# Fitting a helical minibinder to a DUF3859 protein

A phenylalanine sits in a loop at one side of this site, offering its aromatic ring to any binder that can nestle around it. Beside it, a set of strands presents more aromatic rings mixed with charged side chains. The target is a DUF3859 domain-containing protein from Thioalkalivibrio, possibly just one domain of it, and the binder is a 68-residue minibinder with three helices.

Target sequence: MKEIWDGSMDTVYYTSDEATLRAPCKVTIGRDQISVSYDLEGENYQYTGTADAPGHFILALANRPEETGGATLHRFPNSKLLEGYWEEGGVKGFWRIRLHEKVEPLGG

Starting binder: MKTKKELVKEIISDLREQIKDLREIIENPEILKDLGIPNEEVVEYAKVDLADKLDQLEFLTKLEKMMQ

Here is the predicted structure of the unmutated complex.
Amino acid sequence: MKEIWDGSMDTVYYTSDEATLRAPCKVTIGRDQISVSYDLEGENYQYTGTADAPGHFILALANRPEETGGATLHRFPNSKLLEGYWEEGGVKGFWRIRLHEKVEPLGG
Amino acid sequence: MKTKKELVKEIISDLREQIKDLREIIENPEILKDLGIPNEEVVEYAKVDLADKLDQLEFLTKLEKMMQ
């Protein structure tokens, strides 16, 4: 069963001291599937992926065909915290996602 | 408002604590018996998470030094 969450993400770039603090994101997450969607500077980014081990997701940038991106996220059971890394265009970073509010399904 | 440097330090501190907790879970998965998940599955979750967090700690520790 998939859950839909409003969340926030922190990012820290490995090759610079730039960081993103508490950027809003939407997370859809199930046992075997994950999607993270966020807006940055007016552009929408969507990472989607599947689990390759319990609680460990491998994601790729899905909605920007001229760009490449990869990521991982790990969620311990029932946790509201996901952590991993991502890489876009040769720039690596750490990302952390906090799940704040579960979005009720239709009919909720 | 946190600075970038303060955020990196906070994350490093959190990772060290999480790594310690994950090692304890791997040794004694029954600590989390209330999750209703078999012990071997809990250990597998913890081992995968631990491996990632060790890499992340190394990455962020190097970044912190670069920010000196």
């Amino acid at each position: 069963m998939k859950e839909i969450w409003d969340g926030s993400m922190d990012t820290v770039y490995y090759t610079s001291d730039e960081a993103t603090l508490r950027a809003p994101c939407k997370v859809t997450i199930g046992r075997d599937q994950i999607s993270v969607s966020y807006d940055l500077e007016g552009e929408n980014y969507q990472y989607t992926g599947t689990a390759d081990a319990p609680g460990h997701f491998i994601l790729a940038l899905a909605n920007r065909p001229e760009e490449t991106g990869g990521a991982t996220l790990h969620r311990f059971p029932n946790s509201k915290l996901l952590e991993g890394y991502w890489e876009e265009g040769g720039v690596k970073g750490f990302w952390r996602i906090r799940l704040h509010e579960k979005v009720e399904p239709l009919g909720g | 408002m946190k600075t970038k440097k303060e955020l990196v330090k906070e994350i490093i501190s959190d990772l060290r604590e999480q790594i310690k907790d994950l090692r304890e879970i791997i040794e004694n998965p029954e600590i989390l018996k209330d999750l209703g998940i078999p012990n071997e599955e809990v250990v597998e979750y913890a081992k995968v998470d631990l491996a990632d967090k060790l890499d992340q700690l190394e990455f962020l520790t190097k970044l912190e030094k670069m920010m000196q």

Every structure and outcome here is a model's prediction, and none was measured in a lab. Each step makes one or two substitutions in the best design so far and is compared with that design. Substituted residues always belong to the binder, and the partners they touch belong to the target.

## Step 1: Leu35Met

Leu35, in helix 2, only grazes the target's Phe76, Pro77 and Asn78. What does a more flexible methionine do beside this loop?

Result: The prediction is essentially unchanged, and leucine stays. Met35 rests against Pro77 and Asn78, and the binder's Leu60 picks up Tyr14, but these contacts bring no evident benefit.

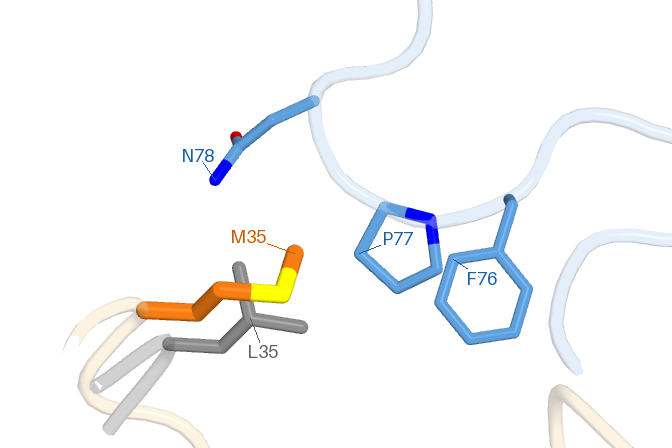
Leu35Met beside the target's Phe76, Pro77 and Asn78, with the old side chain gray, the new one orange and target residues blue. Each close-up shows one of several predicted models, with close polar atoms joined by dashes; only those that persist from model to model count as bonds in the text.

## Step 2: Asp49Tyr

Asp49, in helix 3, lies against the target's His74. How does an aromatic ring fare in place of this small acid?

Result: The predicted effect is negative, so Asp49 remains. The variant cannot be placed reliably on the target. Tyrosine may be too bulky here, or the carboxylate may be missed.

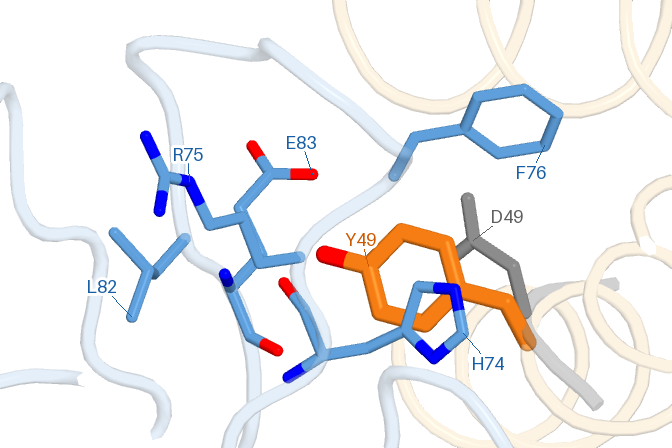
Asp49Tyr laid onto the earlier pose, near the target's His74, Phe76 and Glu83.

## Step 3: Leu7Thr and Ile11Val

In helix 1, Leu7 touches the target's Asp10, Val12 and Leu21, while Ile11 meets Phe94 and Arg96. What happens when both get smaller?

Result: A large predicted loss rules out the pair, and the binding geometry becomes uncertain. Shorter side chains probably leave this largely hydrophobic patch underfilled, though either substitution could be responsible.

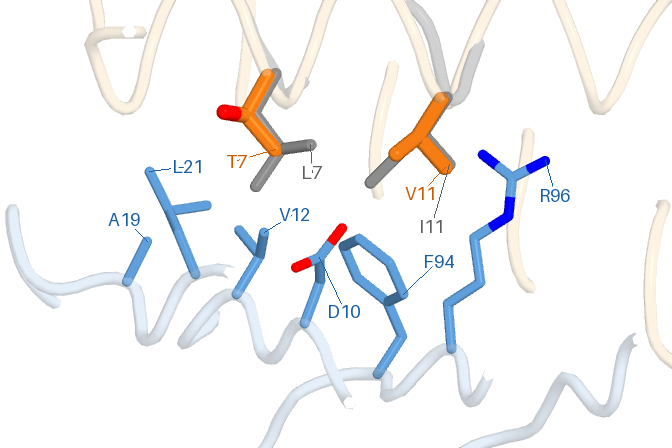
Leu7Thr and Ile11Val, with target residues including Val12, Leu21, Phe94 and Arg96.

## Step 4: Lys4Glu and Lys53Gln

Lys4, in helix 1, lies along the target's Asp17, Glu18 and Ala19. Lys53, in helix 3, forms a salt bridge with Glu83. How does the binder respond to one reversed charge and one neutralized charge?

Result: This is a predicted loss, with no dependable pose, and both lysines stay. Each faces acidic residues, so poorer charge matching is a plausible cause.

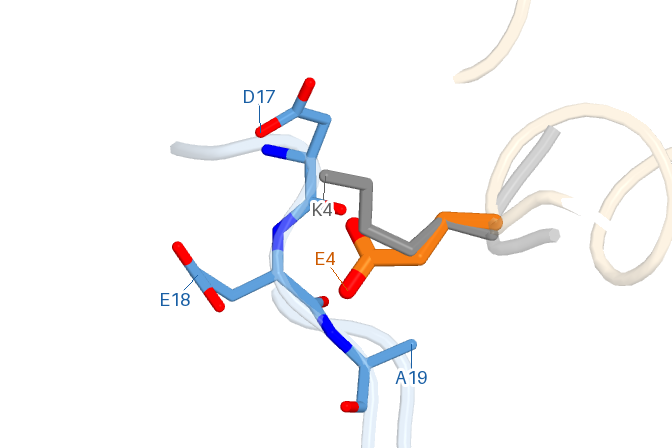
Lys4Glu laid onto the earlier pose, beside the target's Asp17, Glu18 and Ala19.

## Step 5: Gln56Met and Leu60His

In helix 3, Gln56 touches the target's Gly84 and Phe94, and Leu60 touches Val12 and Phe94. What if the polar position turns hydrophobic and the hydrophobic one turns polar?

Result: The predicted effect is strongly positive, and both substitutions are carried forward. Met56 settles against Tyr85 and Phe94, while His60 keeps the Phe94 contact and hydrogen-bonds to Tyr14. Elsewhere, the binder's Glu10 gains a salt bridge to Arg96 and its Gln18 a hydrogen bond to Glu83. Methionine often suits aromatic surroundings, and histidine offers both a ring and polar atoms, so either or both may help.

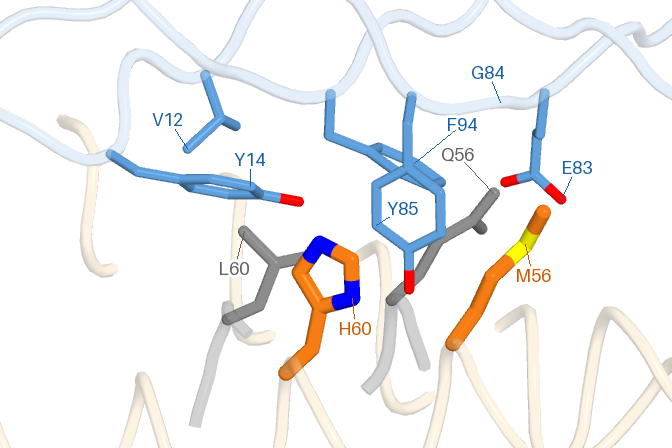
Gln56Met and Leu60His, with target residues including Tyr14, Tyr85 and Phe94.

## Step 6: Leu22Lys and Asp55Glu

Leu22, in helix 1, leans on the target's Phe76, and Asp55, in helix 3, hydrogen-bonds to Tyr85. What do two longer, charged side chains make of these contacts?

Result: The pair gives a predicted gain and joins the best design so far. Lys22 still touches Phe76, presumably with its hydrocarbon stem. Glu55 keeps the hydrogen bond and now also lies against Tyr85. Its extra reach may help, although the lysine's share is unknown.

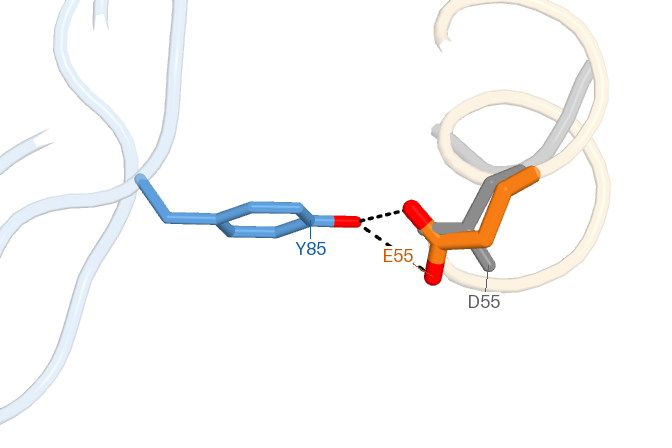
Asp55Glu next to the target's Tyr85.

## Step 7: Ala46Trp

Ala46, in helix 3, presents its methyl group to the target's Phe76. How does the largest side chain fare here?

Result: The predicted effect is strongly negative, and alanine is retained. No trustworthy pose emerges. If a methyl group already reaches Phe76, tryptophan probably has too little room.

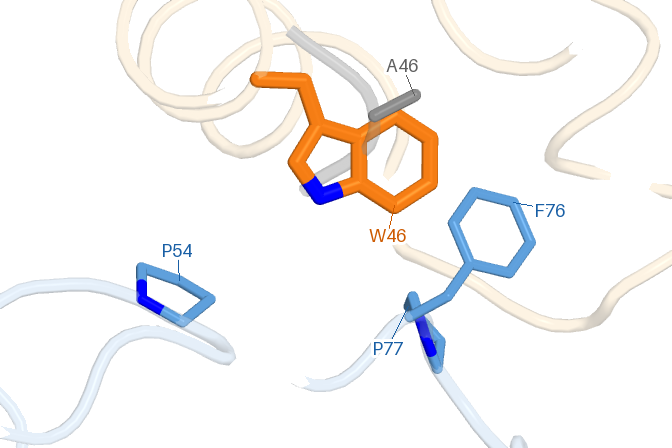
Ala46Trp near the target's Pro54, Phe76 and Pro77.

## Step 8: Asp14Thr and Met56Leu

Asp14, in helix 1, forms a salt bridge with the target's Arg96, and Met56 touches Tyr85 and Phe94. What follows from swapping in a neutral threonine and a branched leucine?

Result: The pair is dropped after a large predicted loss. Thr14 only brushes Glu83 and Arg96, and the binder's Ile11 also loses Arg96. Leu56 keeps both aromatic partners and adds Gly84. That makes the missing salt bridge the likelier culprit, without clearing leucine.

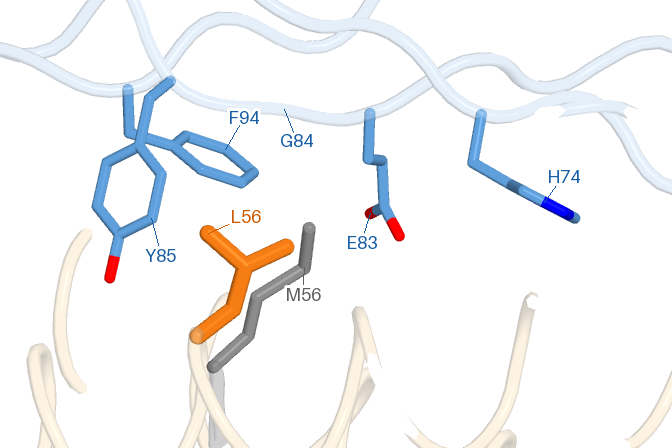
Met56Leu, with target residues including Gly84, Tyr85 and Phe94.

## Step 9: Lys2Val and Val48Ser

Lys2, at the start of helix 1, touches the target's Leu21. Val48, in helix 3, sits against Ala53 and His74. What is the effect of making the first hydrophobic and the second polar?

Result: A large predicted loss leaves the best design so far as it was. Val2 still reaches Leu21, but Ser48 makes only glancing contact with Pro54 and His74, and the binder's Glu44 loses Pro54. Reduced nonpolar contact around position 48 is a reasonable suspect.

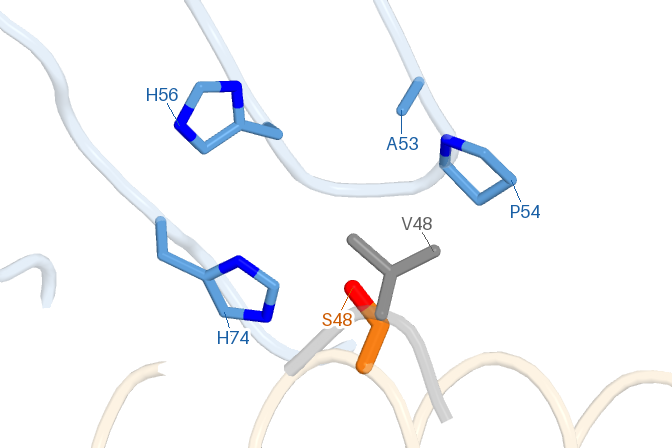
Val48Ser beside the target's Ala53, Pro54, His56 and His74.

## Step 10: Lys4Thr

Lys4 now touches the target's Val12 and Asp17 and hydrogen-bonds to the backbone of Tyr13 and Ser16. How does a short, neutral threonine compare?

Result: The predicted effect is neutral, so lysine stays. Thr4 touches Asp17 and finds other backbone hydrogen bonds, to Asp17 and Glu18. A positive charge seems dispensable here, which suggests that step 4 suffered from adding an acid or from losing Lys53.

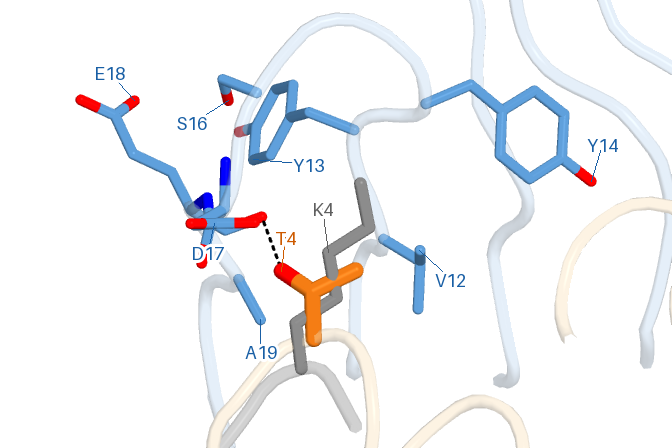
Lys4Thr, with target residues including Tyr13, Ser16, Asp17 and Glu18.

## Step 11: Val42Ile

Val42, in helix 3, is only just in reach of the target's Phe76. Does one more carbon make a difference?

Result: There is no real predicted change, and valine is kept. Ile42 remains at the fringe of Phe76, apparently too peripheral for this small addition to matter.

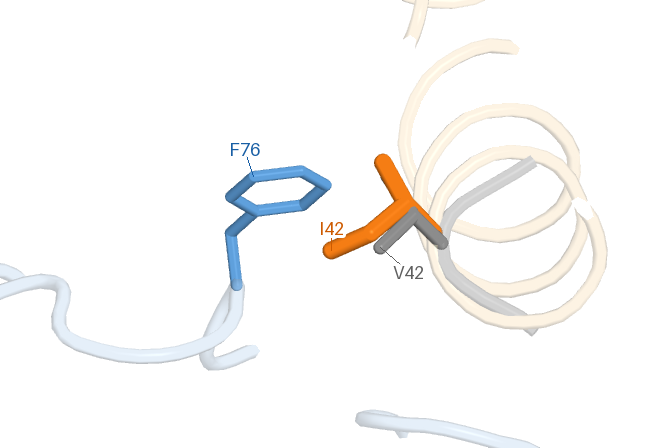
Val42Ile near the target's Phe76.

## Step 12: Glu10Tyr

Glu10, in helix 1, forms salt bridges with the target's Arg96 and Arg98. What happens when tyrosine replaces the acid?

Result: The predicted effect is positive, and Tyr10 is carried forward. It hydrogen-bonds to Arg98. The binder's N-terminus also adjusts: Met1 makes a backbone hydrogen bond with Asp17, Thr3 takes over Leu21 from Lys2, and Lys4 reaches Glu18. The gain may owe something to this reseating, since the contacts at position 10 alone do not explain it.

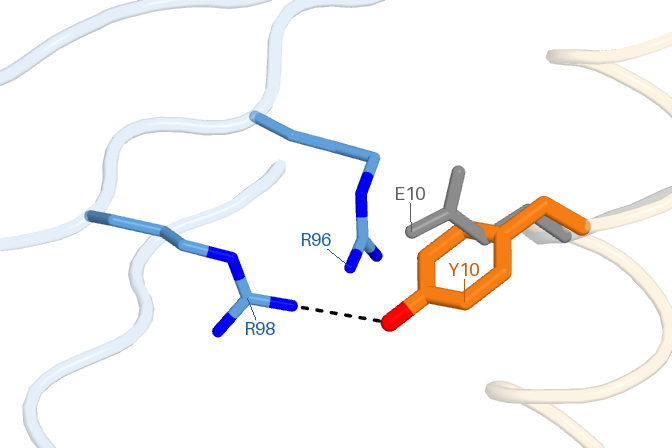
Glu10Tyr beside the target's Arg96 and Arg98.

## Step 13: Leu15Phe and Val48Asn

Leu15, in helix 1, lightly brushes the target's Glu83, while Val48 now lies against Pro54 and His74. How do an aromatic ring and an amide fare in their places?

Result: Together they bring a large predicted loss, and neither is kept. Phe15 reaches Phe94 and Asn48 hydrogen-bonds to the backbone of Pro54, but valine's nonpolar contacts go, as do several near the binder's N-terminus. As in step 9, a polar residue at 48 may fit poorly, though Phe15 could also be displacing helix 1.

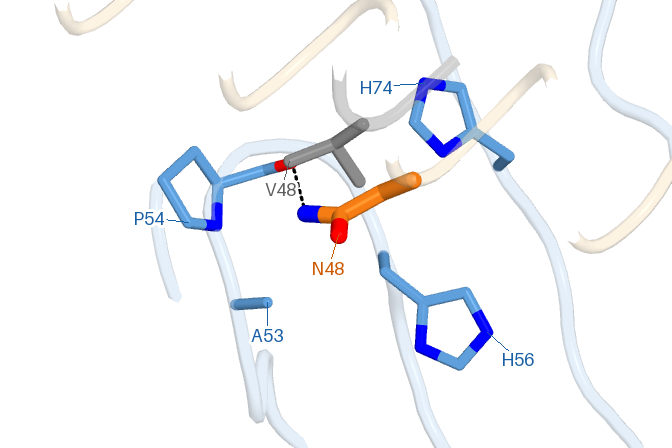
Val48Asn beside the target's Ala53, Pro54, His56 and His74.

## Step 14: Gln18Asp and Glu44Arg

Gln18, in helix 1, hydrogen-bonds to the target's Glu83, and Glu44, in helix 3, rests on Pro54. What comes of adding an acid at one position and a base at the other?

Result: The predicted effect is negative, so the earlier residues stay. Asp18 puts a negative charge close to Glu83, and Arg44 scarcely reaches Pro54. Trading a hydrogen bond for repulsion probably contributes.

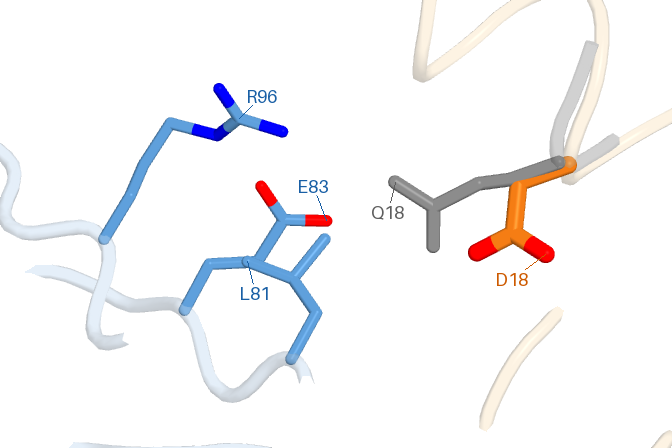
Gln18Asp near the target's Leu81, Glu83 and Arg96.

## Step 15: Ile11Met and Lys53Phe

Ile11 sits against the target's Phe94 and Arg96, while Lys53 lies along Glu83 and pairs with its charge. What do methionine and phenylalanine do here?

Result: The predicted loss is large, the pose is unreliable, and the pair is discarded. Phenylalanine cannot form the salt bridge, and methionine may not reproduce isoleucine's fit. Their effects cannot be separated.

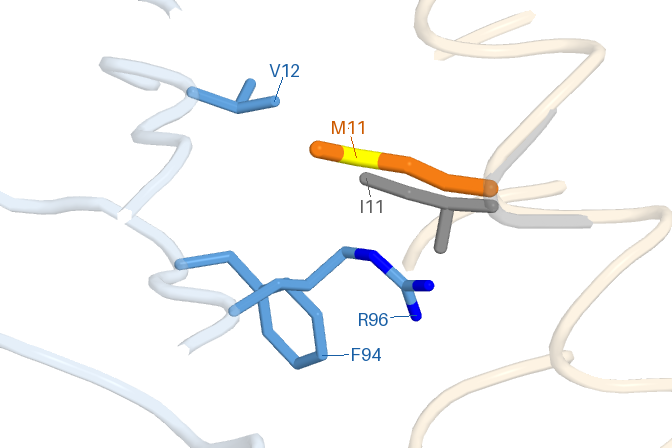
Ile11Met laid onto the earlier pose, with the target's Val12, Phe94 and Arg96.

## Step 16: Tyr10Glu and His60Leu

Tyr10 hydrogen-bonds to the target's Arg98, and His60 hydrogen-bonds to Tyr14 while touching Phe94. What happens when both return to their starting identities?

Result: The predicted effect is strongly negative, so Tyr10 and His60 remain. Glu10 hardly reaches either arginine, and Leu60 keeps Phe94 but loses the bond to Tyr14. The setback is larger than the gain in step 12, which suggests that His60 matters in its own right.

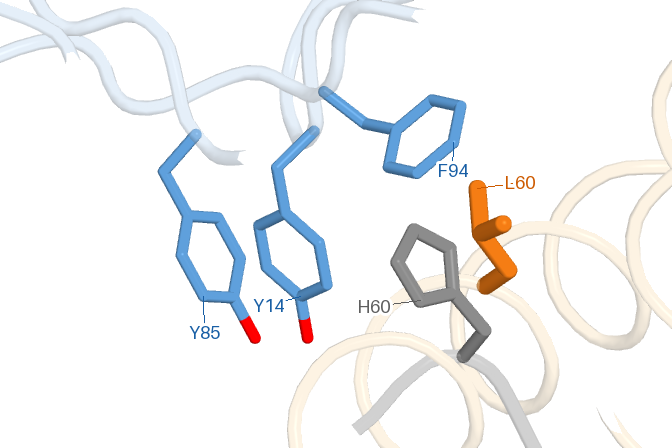
His60Leu beside the target's Tyr14, Tyr85 and Phe94.

## Step 17: Lys53Asn and Phe59Leu

Lys53 is salt-bridged to the target's Glu83, and Phe59, further along helix 3, leans on Tyr14. How do smaller side chains compare?

Result: Another large predicted loss follows, and neither is adopted. Asn53 makes only faint contact with His74 and Glu83, and Leu59 touches Tyr85 instead of Tyr14. Every replacement of Lys53 has accompanied a loss, which points to its salt bridge, though it was never changed alone.

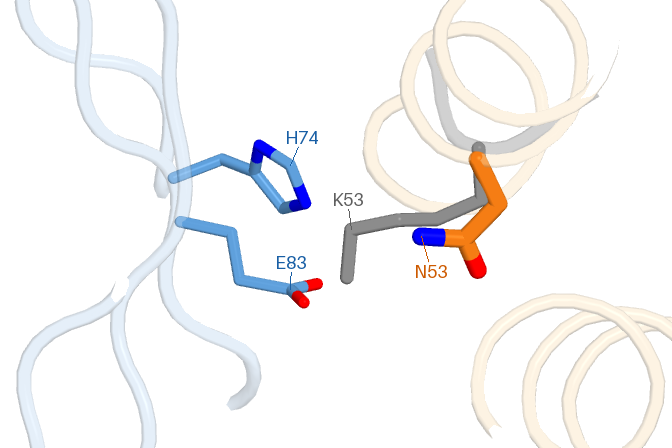
Lys53Asn near the target's His74 and Glu83.

## Step 18: Tyr10Leu and His60Phe

Tyr10 and His60 hydrogen-bond to the target's Arg98 and Tyr14, respectively, and His60 also meets Phe94. What if both become purely hydrophobic?

Result: The pair is set aside with a large predicted loss and no clear placement on the target. Neither new side chain can form those hydrogen bonds, so hydrophobic bulk alone seems insufficient at one or both positions.

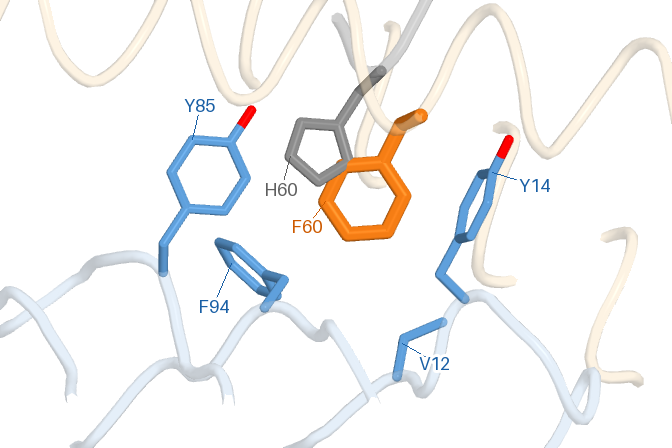
His60Phe beside the target's Val12, Tyr14, Tyr85 and Phe94.

## Step 19: Tyr10Phe and Ala46Glu

Tyr10 reaches the target's Arg98 with a hydrogen bond, and Ala46 sits against Phe76. What is the effect of removing a hydroxyl from the first and putting an acid at the second?

Result: The predicted effect is strongly negative, the pose is uncertain, and neither substitution is kept. Like tryptophan, glutamate may crowd Phe76, and it brings a charge to a nonpolar contact. The missing hydroxyl may also count.

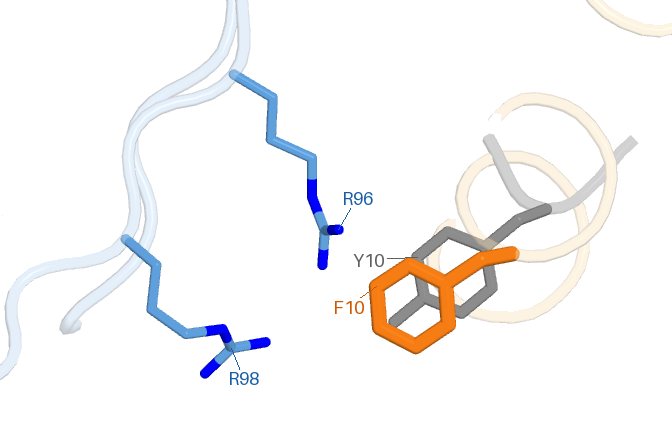
Tyr10Phe beside the target's Arg96 and Arg98.

## The best design

The best design overall comes from step 12 and carries Glu10Tyr, Leu22Lys, Asp55Glu, Gln56Met and Leu60His. It shows a large predicted gain over the start, and its interface is modelled with confidence.

Final binder: MKTKKELVKYIISDLREQIKDKREIIENPEILKDLGIPNEEVVEYAKVDLADKLEMLEFHTKLEKMMQ

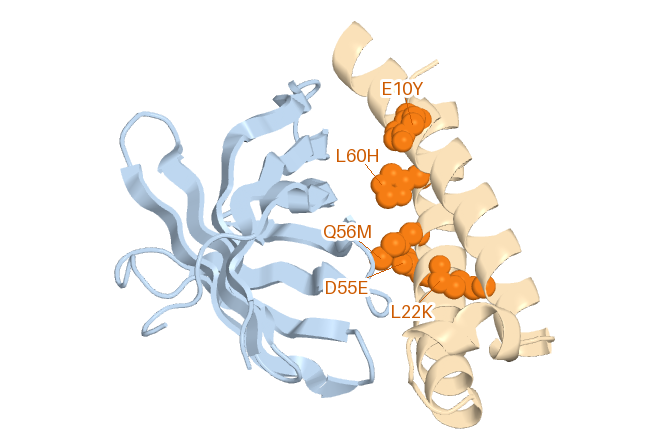
The final complex, with the target pale blue, the binder pale orange and side chains that differ from the start as orange spheres.

## What this target wants

Over the target's aromatic cluster of Tyr14, Tyr85 and Phe94, the predictions favor close packing combined with hydrogen bonds. The binder's Met56 and Phe59 supply nonpolar contact, while Glu55 and His60 bond to the tyrosines. Nearby, full-sized hydrophobic residues, Leu7 and Ile11, cover the patch formed by the target's Val12, Leu21 and Phe94.

Among the charged residues, the favored arrangement puts the binder's Asp14 against Arg96, its Tyr10 against Arg98, and its Lys53 and Gln18 against Glu83. Around the target's Pro54, His74 and Phe76, the predictions favor compact side chains: alanine at 46, nonpolar valine at 48 and aspartate at 49, with the binder's Tyr45 lying across Pro54 and Phe76. Positions 4, 35 and 42 each tolerate the single substitution tried there.

The predictions argue against bulk at 46 or 49, polar residues at 48, an acid at 18, shrinking 7 and 11 together, and giving up the polar contacts at 10, 14, 53 or 60. Many of these preferences come from paired substitutions, so they are firmer as an overall pattern than as rules for single positions.